The target was a NADAR domain-containing protein from Bacillota, possibly one domain of a longer chain.

Target sequence: MYINTYSNHYQQTIDHFHGAYAFLSNFYPSRIYYRGYWYANNEAAFQAQKTISPKEQLQFTKLRNPKDAKKLGREVQLRSDWESVKLMYMYEICMCKFMQNPTLCKALLATGNCHLVEGNNWGDYFWGSVNGHGENHLGKILMDIRAKLQFEC

The binder was a 69-residue minibinder. All structures here were modelled, and every binding effect described is a computer's prediction, not a laboratory result.

Starting binder sequence: QISAREFLIDFLEFLKRIAPGKFGKQLKRFIRELAKADPDTFKKLKEEVFKWLRKNFGRFFRFNWEVFQ

The site centered on target helices. Leu87, Met88, Tyr91, Met95, Cys96 and Met99 gave it a largely nonpolar middle. Around them lay charged residues: Asp81, Glu83, Glu92, Lys140, Asp144 and Lys148. Target loops added Tyr125, Phe126 and Glu135. The binder met this surface with helix 1, helix 3 and its C-terminal loop.

The starting design served as the first baseline. Each variant was built on the current baseline and took its place only if it was predicted to be better.

## Variant 1: helices 1 and 3

The replacements were Phe7Tyr, Phe11Tyr and Phe57Gln. In the baseline, binder Phe7 lay against target Glu92, Met95 and Cys96. Phe11 covered target Leu87, Met88 and Tyr91, and Phe57 sat on target Glu83 and Ser84.

The variant was far inferior by the score. Its binding pose was too uncertain for new contacts to be read. Perhaps the added hydroxyl groups suited the nonpolar parts of the site poorly, though the three replacements cannot be separated.

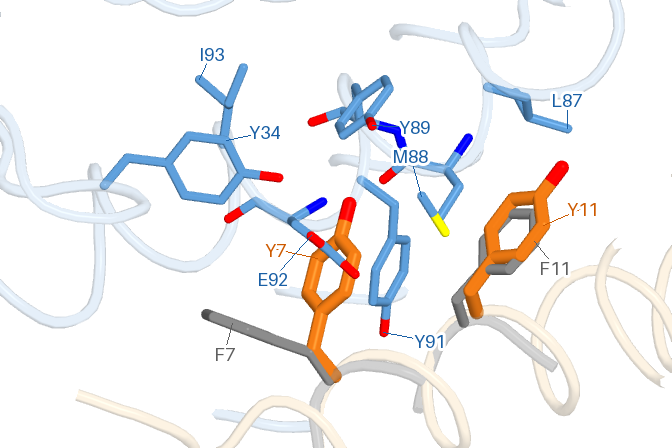
Binder Phe7Tyr and Phe11Tyr laid onto the baseline pose, with old side chains in gray, new ones in orange and target residues, including Leu87, Met88, Tyr91 and Glu92, in blue. Dashes in these pictures mark polar contacts in a single prediction; the discussion ignores those that don't recur across predictions.

## Variant 2: helix 1 and the C-terminal loop

Leu8Glu, Phe14His and Phe63Ile came together. Binder Leu8 lightly touched target Met88 and Glu92, while Phe63 brushed target Glu135. Phe14 had a much broader footprint, spanning target Leu87, Tyr91, Lys140, Ile141 and Asp144.

In the prediction, this variant came out far behind. No reliable placement emerged, so the fate of those contacts is unknown. A likely factor was the loss of Phe14's large nonpolar ring, since histidine is smaller and more polar.

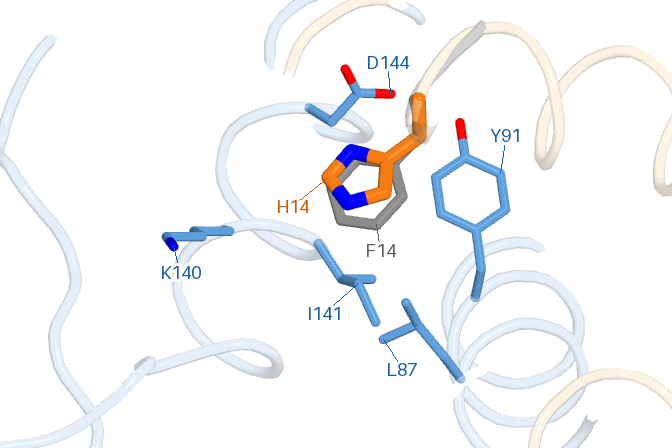
Binder Phe14His laid onto the baseline pose, near target Leu87, Tyr91, Lys140, Ile141 and Asp144.

## Variant 3: helix 3 and the C-terminal loop

This variant combined Leu53Val, Arg54Met and Phe68Ile. Binder Leu53 made slight contact with target Ser84, Arg54 lay on target Asp81 and Ser84, and Phe68 rested on target Tyr125.

By the score, the result was inferior by a wide margin, again without a trustworthy pose. Methionine has no charge, so the loss of a positive group near target Asp81 may have contributed.

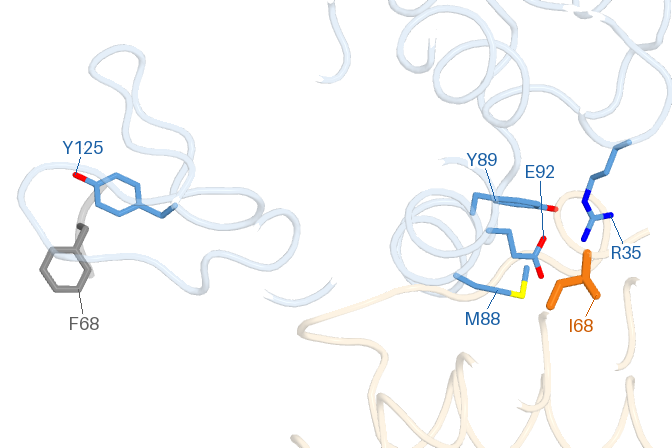
Binder Phe68Ile laid onto the baseline pose, with target Tyr125, Arg35, Met88 and Glu92 among the residues drawn.

## Variant 4: helix 1 and the C-terminal loop

The next set was Phe7Leu, Trp65Met and Phe68Tyr. Binder Phe7 still covered target Glu92, Met95 and Cys96, and both Trp65 and Phe68 rested on target Tyr125.

This variant came out ahead in the prediction, by a plain margin, and became the new baseline. Leu7 kept all three of Phe7's contacts. Met65 touched Tyr125 only lightly, and Tyr68 had no lasting target contact. Leucine is smaller than phenylalanine but still nonpolar, which may be why it suited Met95 and Cys96. Which replacement brought the gain is unknown.

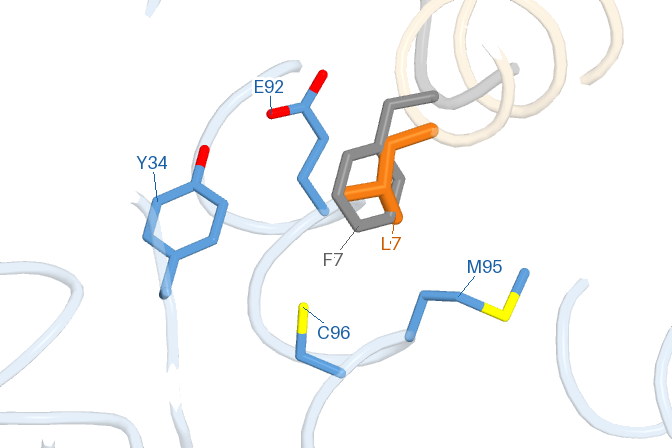
Binder Phe7Leu beside target Tyr34, Glu92, Met95 and Cys96.

## Variant 5: helix 1 and the C-terminal loop

Phe11Glu, Phe14Pro and Phe61Leu were introduced together. Binder Phe11 and Phe14 held their earlier places on the target helices, and Phe61 now lay against target Leu87 and His137.

The score put this variant far below the baseline, and its interface could not be modelled with confidence. Glu11 would have put a negative charge where Phe11 had met nonpolar Leu87 and Met88, a plausible part of the penalty.

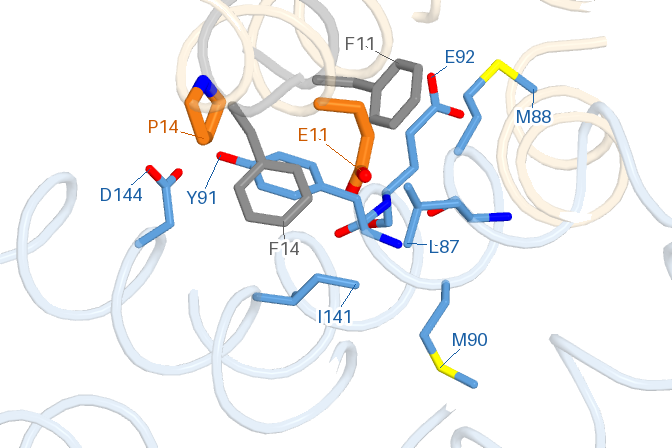
Binder Phe11Glu and Phe14Pro laid onto the baseline pose, near target Leu87, Met88, Tyr91, Ile141 and Asp144.

## Variant 6: both helices and the loop

Here the replacements were Leu8Arg, Leu53Gln and Met65Lys. All three old residues made only light contacts: binder Leu8 with target Met88 and Glu92, Leu53 with target Ser84, and Met65 with target Tyr125.

Even so, the variant was much inferior by the score, and the prediction settled on no dependable arrangement. All three changes swapped a nonpolar side chain for a polar or charged one, which may have weakened the edges of the interface.

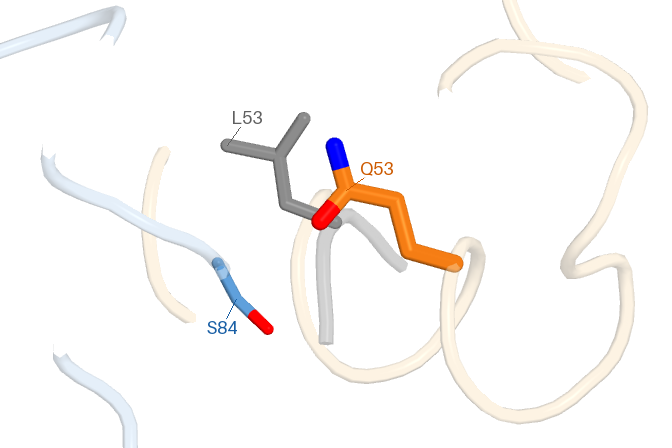
Binder Leu53Gln laid onto the baseline pose, near target Ser84.

## Variant 7: helix 1 and the loop

Leu7Phe restored the starting residue at position 7, alongside Phe11Leu and Val67Ala. Binder Leu7 lay on target Glu92, Met95 and Cys96, and Phe11 on target Leu87, Met88 and Tyr91. Val67 had no steady contact.

The variant came out far behind in the prediction, with its pose unresolved. Leu11 stayed nonpolar but gave up the aromatic ring, so the smaller surface facing Tyr91 may have mattered.

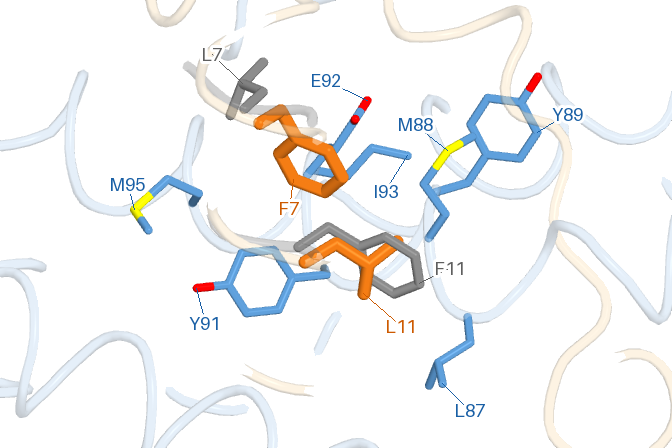
Binder Leu7Phe and Phe11Leu laid onto the baseline pose, with target Leu87, Met88, Tyr91, Glu92 and Met95 among the residues drawn.

## Variant 8: helices 1 and 3

Two replacements were made, Phe11Ile and Arg54Tyr. Binder Phe11 covered target Leu87, Met88 and Tyr91. Arg54 lay on target Asp81 and Ser84 and formed a salt bridge with Asp81.

A large drop in the score followed, and the new contacts could not be trusted. Tyrosine cannot supply arginine's positive charge, so losing the pairing with Asp81 is one probable cause. The loss of the ring at position 11 may be another.

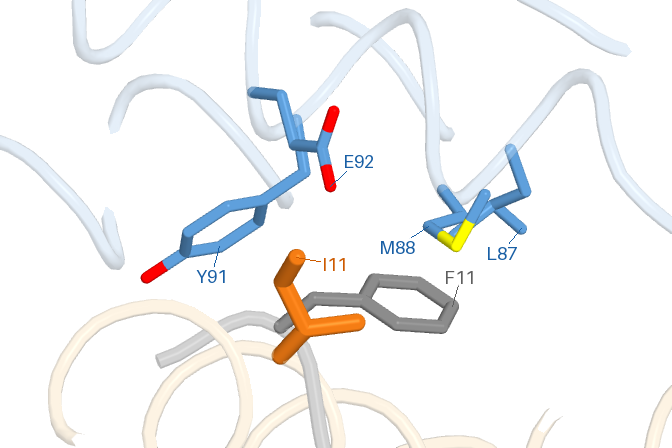
Binder Phe11Ile near target Leu87, Met88, Tyr91 and Glu92.

## Variant 9: both helices and the loop

Phe14Arg, Arg54Asn and Asn64Arg formed this variant. Binder Phe14 had its broad footprint from target Leu87 to Asp144, Arg54 its salt bridge with target Asp81, and Asn64 a faint contact with target Glu135.

It proved far inferior by the score, and no clear pose was found. Arg14 would have replaced a nonpolar ring with a charged chain, probably a poor exchange beside Leu87 and Ile141.

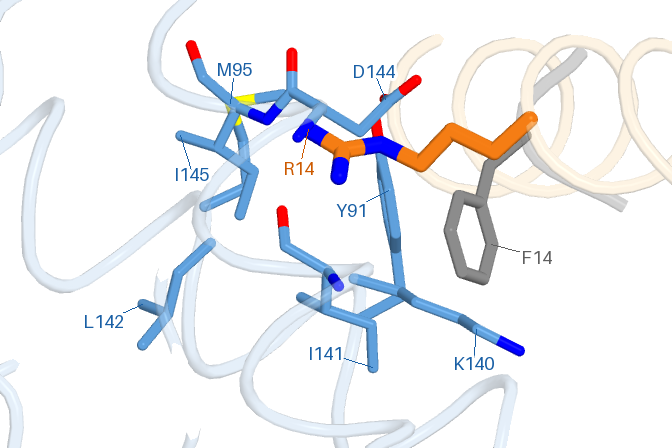
Binder Phe14Arg laid onto the baseline pose, near target Tyr91, Lys140, Ile141 and Asp144.

## Variant 10: helix 3 and the loop

Leu53Gln and Arg54Asn were combined with Val67Lys. Binder Leu53 lightly met target Ser84, Arg54 paired with target Asp81, and Val67 had no steady partner.

The prediction placed this variant well behind the baseline and gave no firm picture of its interface. Asparagine is neutral and shorter than arginine, so the lost charge pairing with Asp81 is again a reasonable suspect.

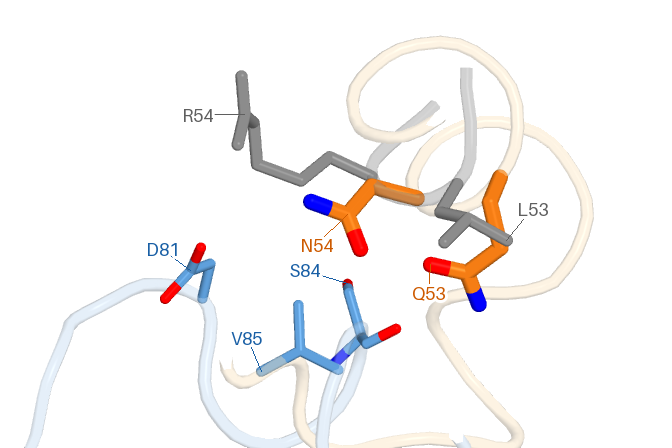
Binder Leu53Gln and Arg54Asn laid onto the baseline pose, near target Asp81, Ser84 and Val85.

## Variant 11: helix 1

All three replacements fell in one helix: Phe14Asp, Leu15Ile and Ile18Leu. Binder Phe14 spanned target Leu87, Tyr91, Lys140, Ile141 and Asp144. Leu15 lightly touched target Leu87, and Ile18 did the same with target Leu87 and His137.

By the score the variant was greatly inferior, and its placement was unreliable. The other two changes were mild ones between nonpolar residues, so suspicion falls on Asp14, which is small and charged where a large ring had been.

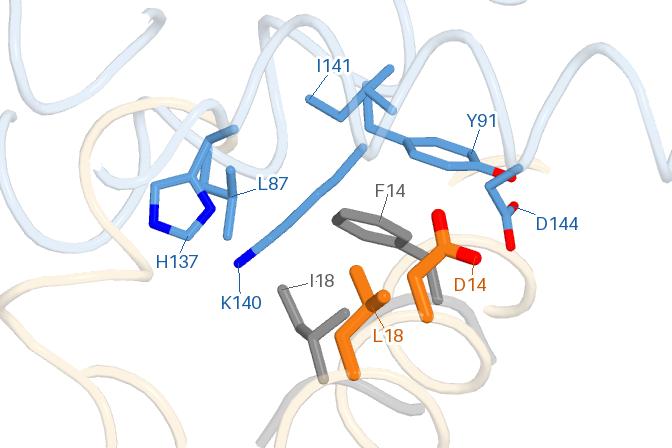
Binder Phe14Asp and Ile18Leu laid onto the baseline pose, near target Leu87, Tyr91, His137, Lys140 and Asp144.

## Variant 12: helix 1

Asp10Asn and Arg17Gln each removed a charge. Binder Asp10 lay on target Tyr91, Met95 and Lys148 and formed a salt bridge with Lys148. Arg17 formed one with target Asp144, although it also sat near the like-charged Lys148.

The outcome was far behind in the prediction. The binder shifted on the target: Asn10 had no steady contact, Gln17 only skimmed target Arg35 and Glu92, and binder Phe57 lost target Ser84. Loss of Arg17's attraction to Asp144 may have helped loosen the original pose.

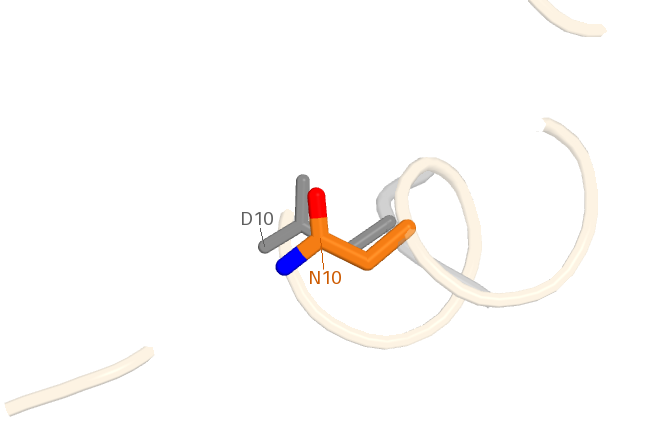
Binder Asp10Asn, with the old binder laid onto the new pose and no target residue close enough to be drawn.

## Variant 13: helix 3 and the loop

The replacements were Leu53Glu, Phe57Leu and Phe61Pro. Binder Leu53 slightly touched target Ser84, Phe57 covered target Glu83, Ser84 and Leu87, and Phe61 rested on target Leu87 and His137.

This variant was inferior by a large margin on the score, and its pose moved. Glu53 kept the slight touch on Ser84, Leu57 lost steady contact, and Pro61 met target Phe126 instead. Binder Arg54 also lost Asp81. Leucine's lack of an aromatic ring may explain part of the loss at position 57.

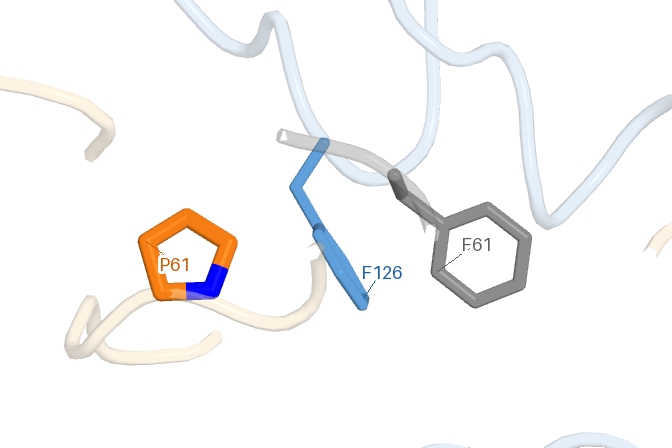
Binder Phe61Pro near target Phe126, with the old binder laid onto the new pose.

## Variant 14: helix 1 and the loop

Phe14Leu, Phe61Leu and Met65Tyr were tried together. Binder Phe14 had the wide footprint already described, Phe61 lay on target Leu87 and His137, and Met65 grazed target Tyr125.

Far behind the baseline in the prediction, the variant also lacked a credible pose. Leucine is nonpolar, so greasiness alone may not have been enough at positions 14 and 61, where the larger aromatic ring was lost.

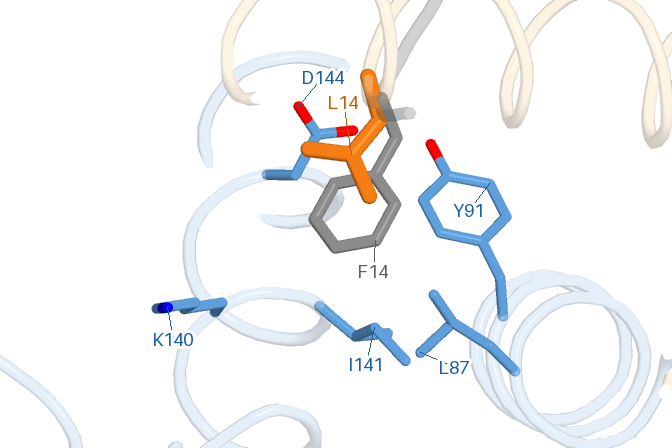
Binder Phe14Leu laid onto the baseline pose, near target Leu87, Tyr91, Lys140, Ile141 and Asp144.

## Variant 15: helices 1 and 3

Ile18Leu was paired with Phe57His. Binder Ile18 lightly touched target Leu87 and His137, while Phe57 covered target Glu83, Ser84 and Leu87.

The score was essentially level with the baseline's, so the baseline stayed. Leu18 settled against target His137 and Lys140. His57 kept Glu83 and Ser84 but lost Leu87, and the backbone of binder Arg62 gained a hydrogen bond to target Glu135. Histidine's aromatic ring may have helped it hold on at position 57.

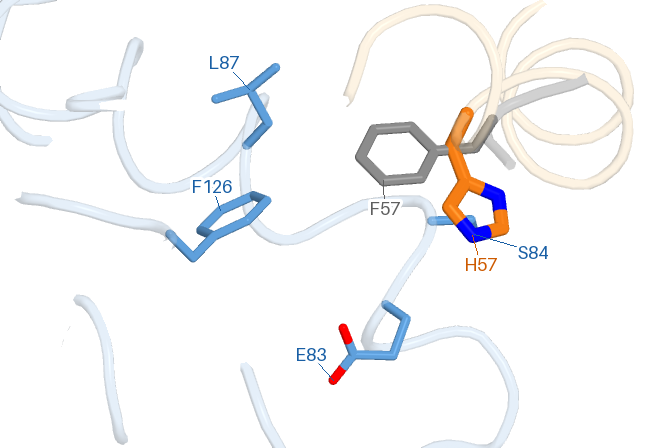
Binder Phe57His near target Glu83, Ser84, Leu87 and Phe126.

## Variant 16: helix 1 and the loop

Leu7His, Leu8Gly and Met65Lys made up this variant. Binder Leu7 lay on target Glu92, Met95 and Cys96, Leu8 lightly touched target Met88 and Glu92, and Met65 did the same with target Tyr125.

It came out far behind in the prediction, and its contacts could not be assigned. His7 was more polar than leucine, a likely mismatch for Met95 and Cys96.

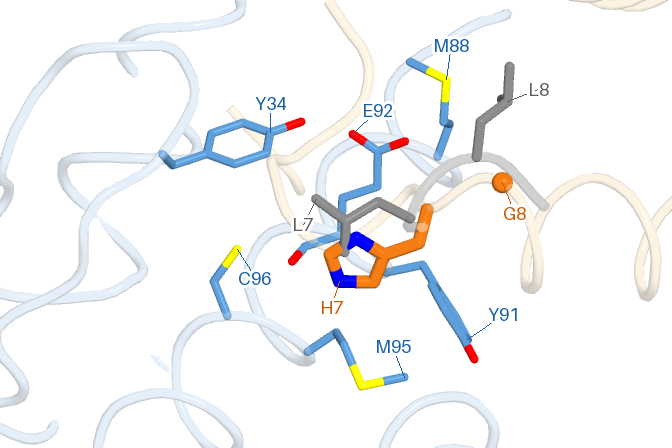
Binder Leu7His and Leu8Gly laid onto the baseline pose, near target Met88, Tyr91, Glu92, Met95 and Cys96.

## Variant 17: helix 1

Leu8Gln and Leu15Ala altered two residues at the margin of the contact. Binder Leu8 lightly met target Met88 and Glu92, and Leu15 touched target Leu87 just as lightly.

The variant was nevertheless far inferior by the score, with no settled pose. Both changes reduced nonpolar surface, which may have cost more than such light contacts would suggest.

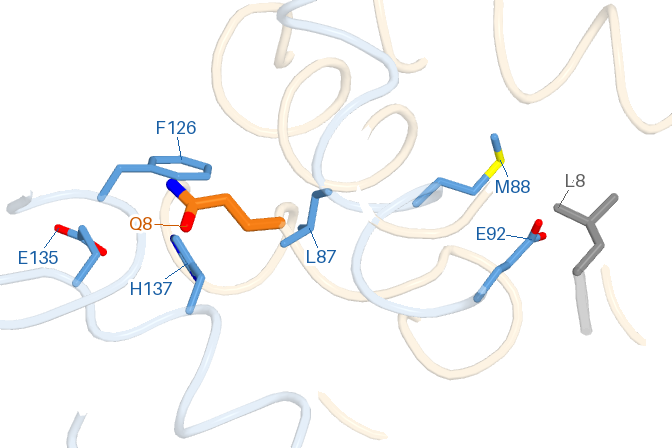
Binder Leu8Gln laid onto the baseline pose, with target Leu87, Met88 and Glu92 among the residues drawn.

## Variant 18: helix 1 and the loop

Asp10Ser came with Val67His. Binder Asp10 lay on target Tyr91, Met95 and Lys148 and held a salt bridge with Lys148. Val67 had no steady target contact.

This variant was plainly superior by the score and became the baseline. Ser10 kept Tyr91 and Lys148 but lost Met95 and the salt bridge, and His67 also lacked a steady contact. These contacts do not explain the gain, and the two replacements were never separated.

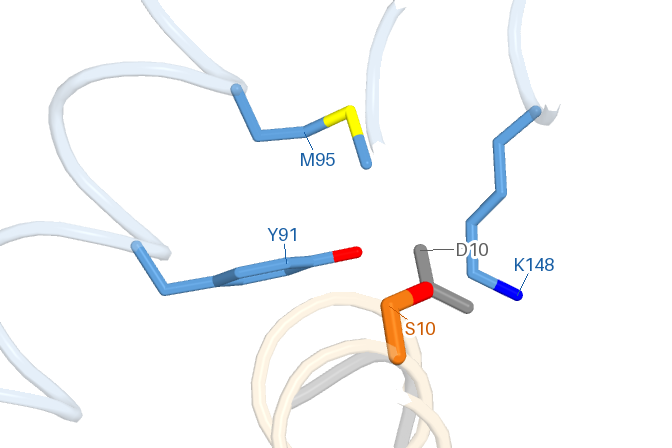
Binder Asp10Ser near target Tyr91, Met95 and Lys148.

## The final design

Variant 18 was the best design overall and was predicted to be far better than the starting binder. It carried Phe7Leu, Asp10Ser, Trp65Met, Val67His and Phe68Tyr.

Final binder sequence: QISARELLISFLEFLKRIAPGKFGKQLKRFIRELAKADPDTFKKLKEEVFKWLRKNFGRFFRFNMEHYQ

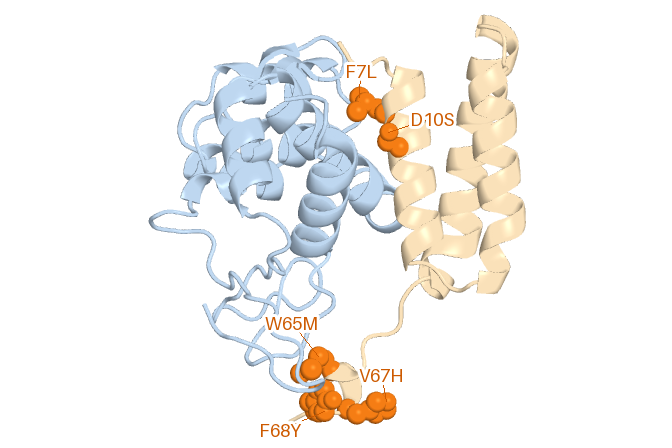
The whole final complex, with the target in pale blue, the binder in pale orange and the side chains that differ from the start as orange spheres.

## What this target wanted from a binder

The predictions favored a nonpolar helix 1 with large rings at its center. Binder Phe11 and Phe14 covered target Leu87, Met88, Tyr91 and Ile141, and every variant that replaced either one fell far behind, although always alongside other changes. Leucine was favored at position 7, against target Met95 and Cys96. Leu8 was best left alone: Glu, Arg, Gly and Gln all appeared in failing sets.

Charge mattered at selected points. The predictions favored keeping Arg54 near target Asp81 and Arg17 near target Asp144. The Asp10 salt bridge with target Lys148 seemed dispensable, at least when Ser10 came with His67. In the final model, binder Glu13 paired with Lys148.

An aromatic side chain looked preferable at position 57, where His roughly matched Phe but Gln and Leu appeared in failing sets. Phe61 was also worth keeping, since neither Leu nor Pro succeeded there. At position 65, Met belonged to a successful set, while Lys and Tyr did not.

Above all, the predictions advised against placing polar or charged groups in the nonpolar center, or trimming its large rings. Because replacements were always grouped, testing them singly would be the natural next step.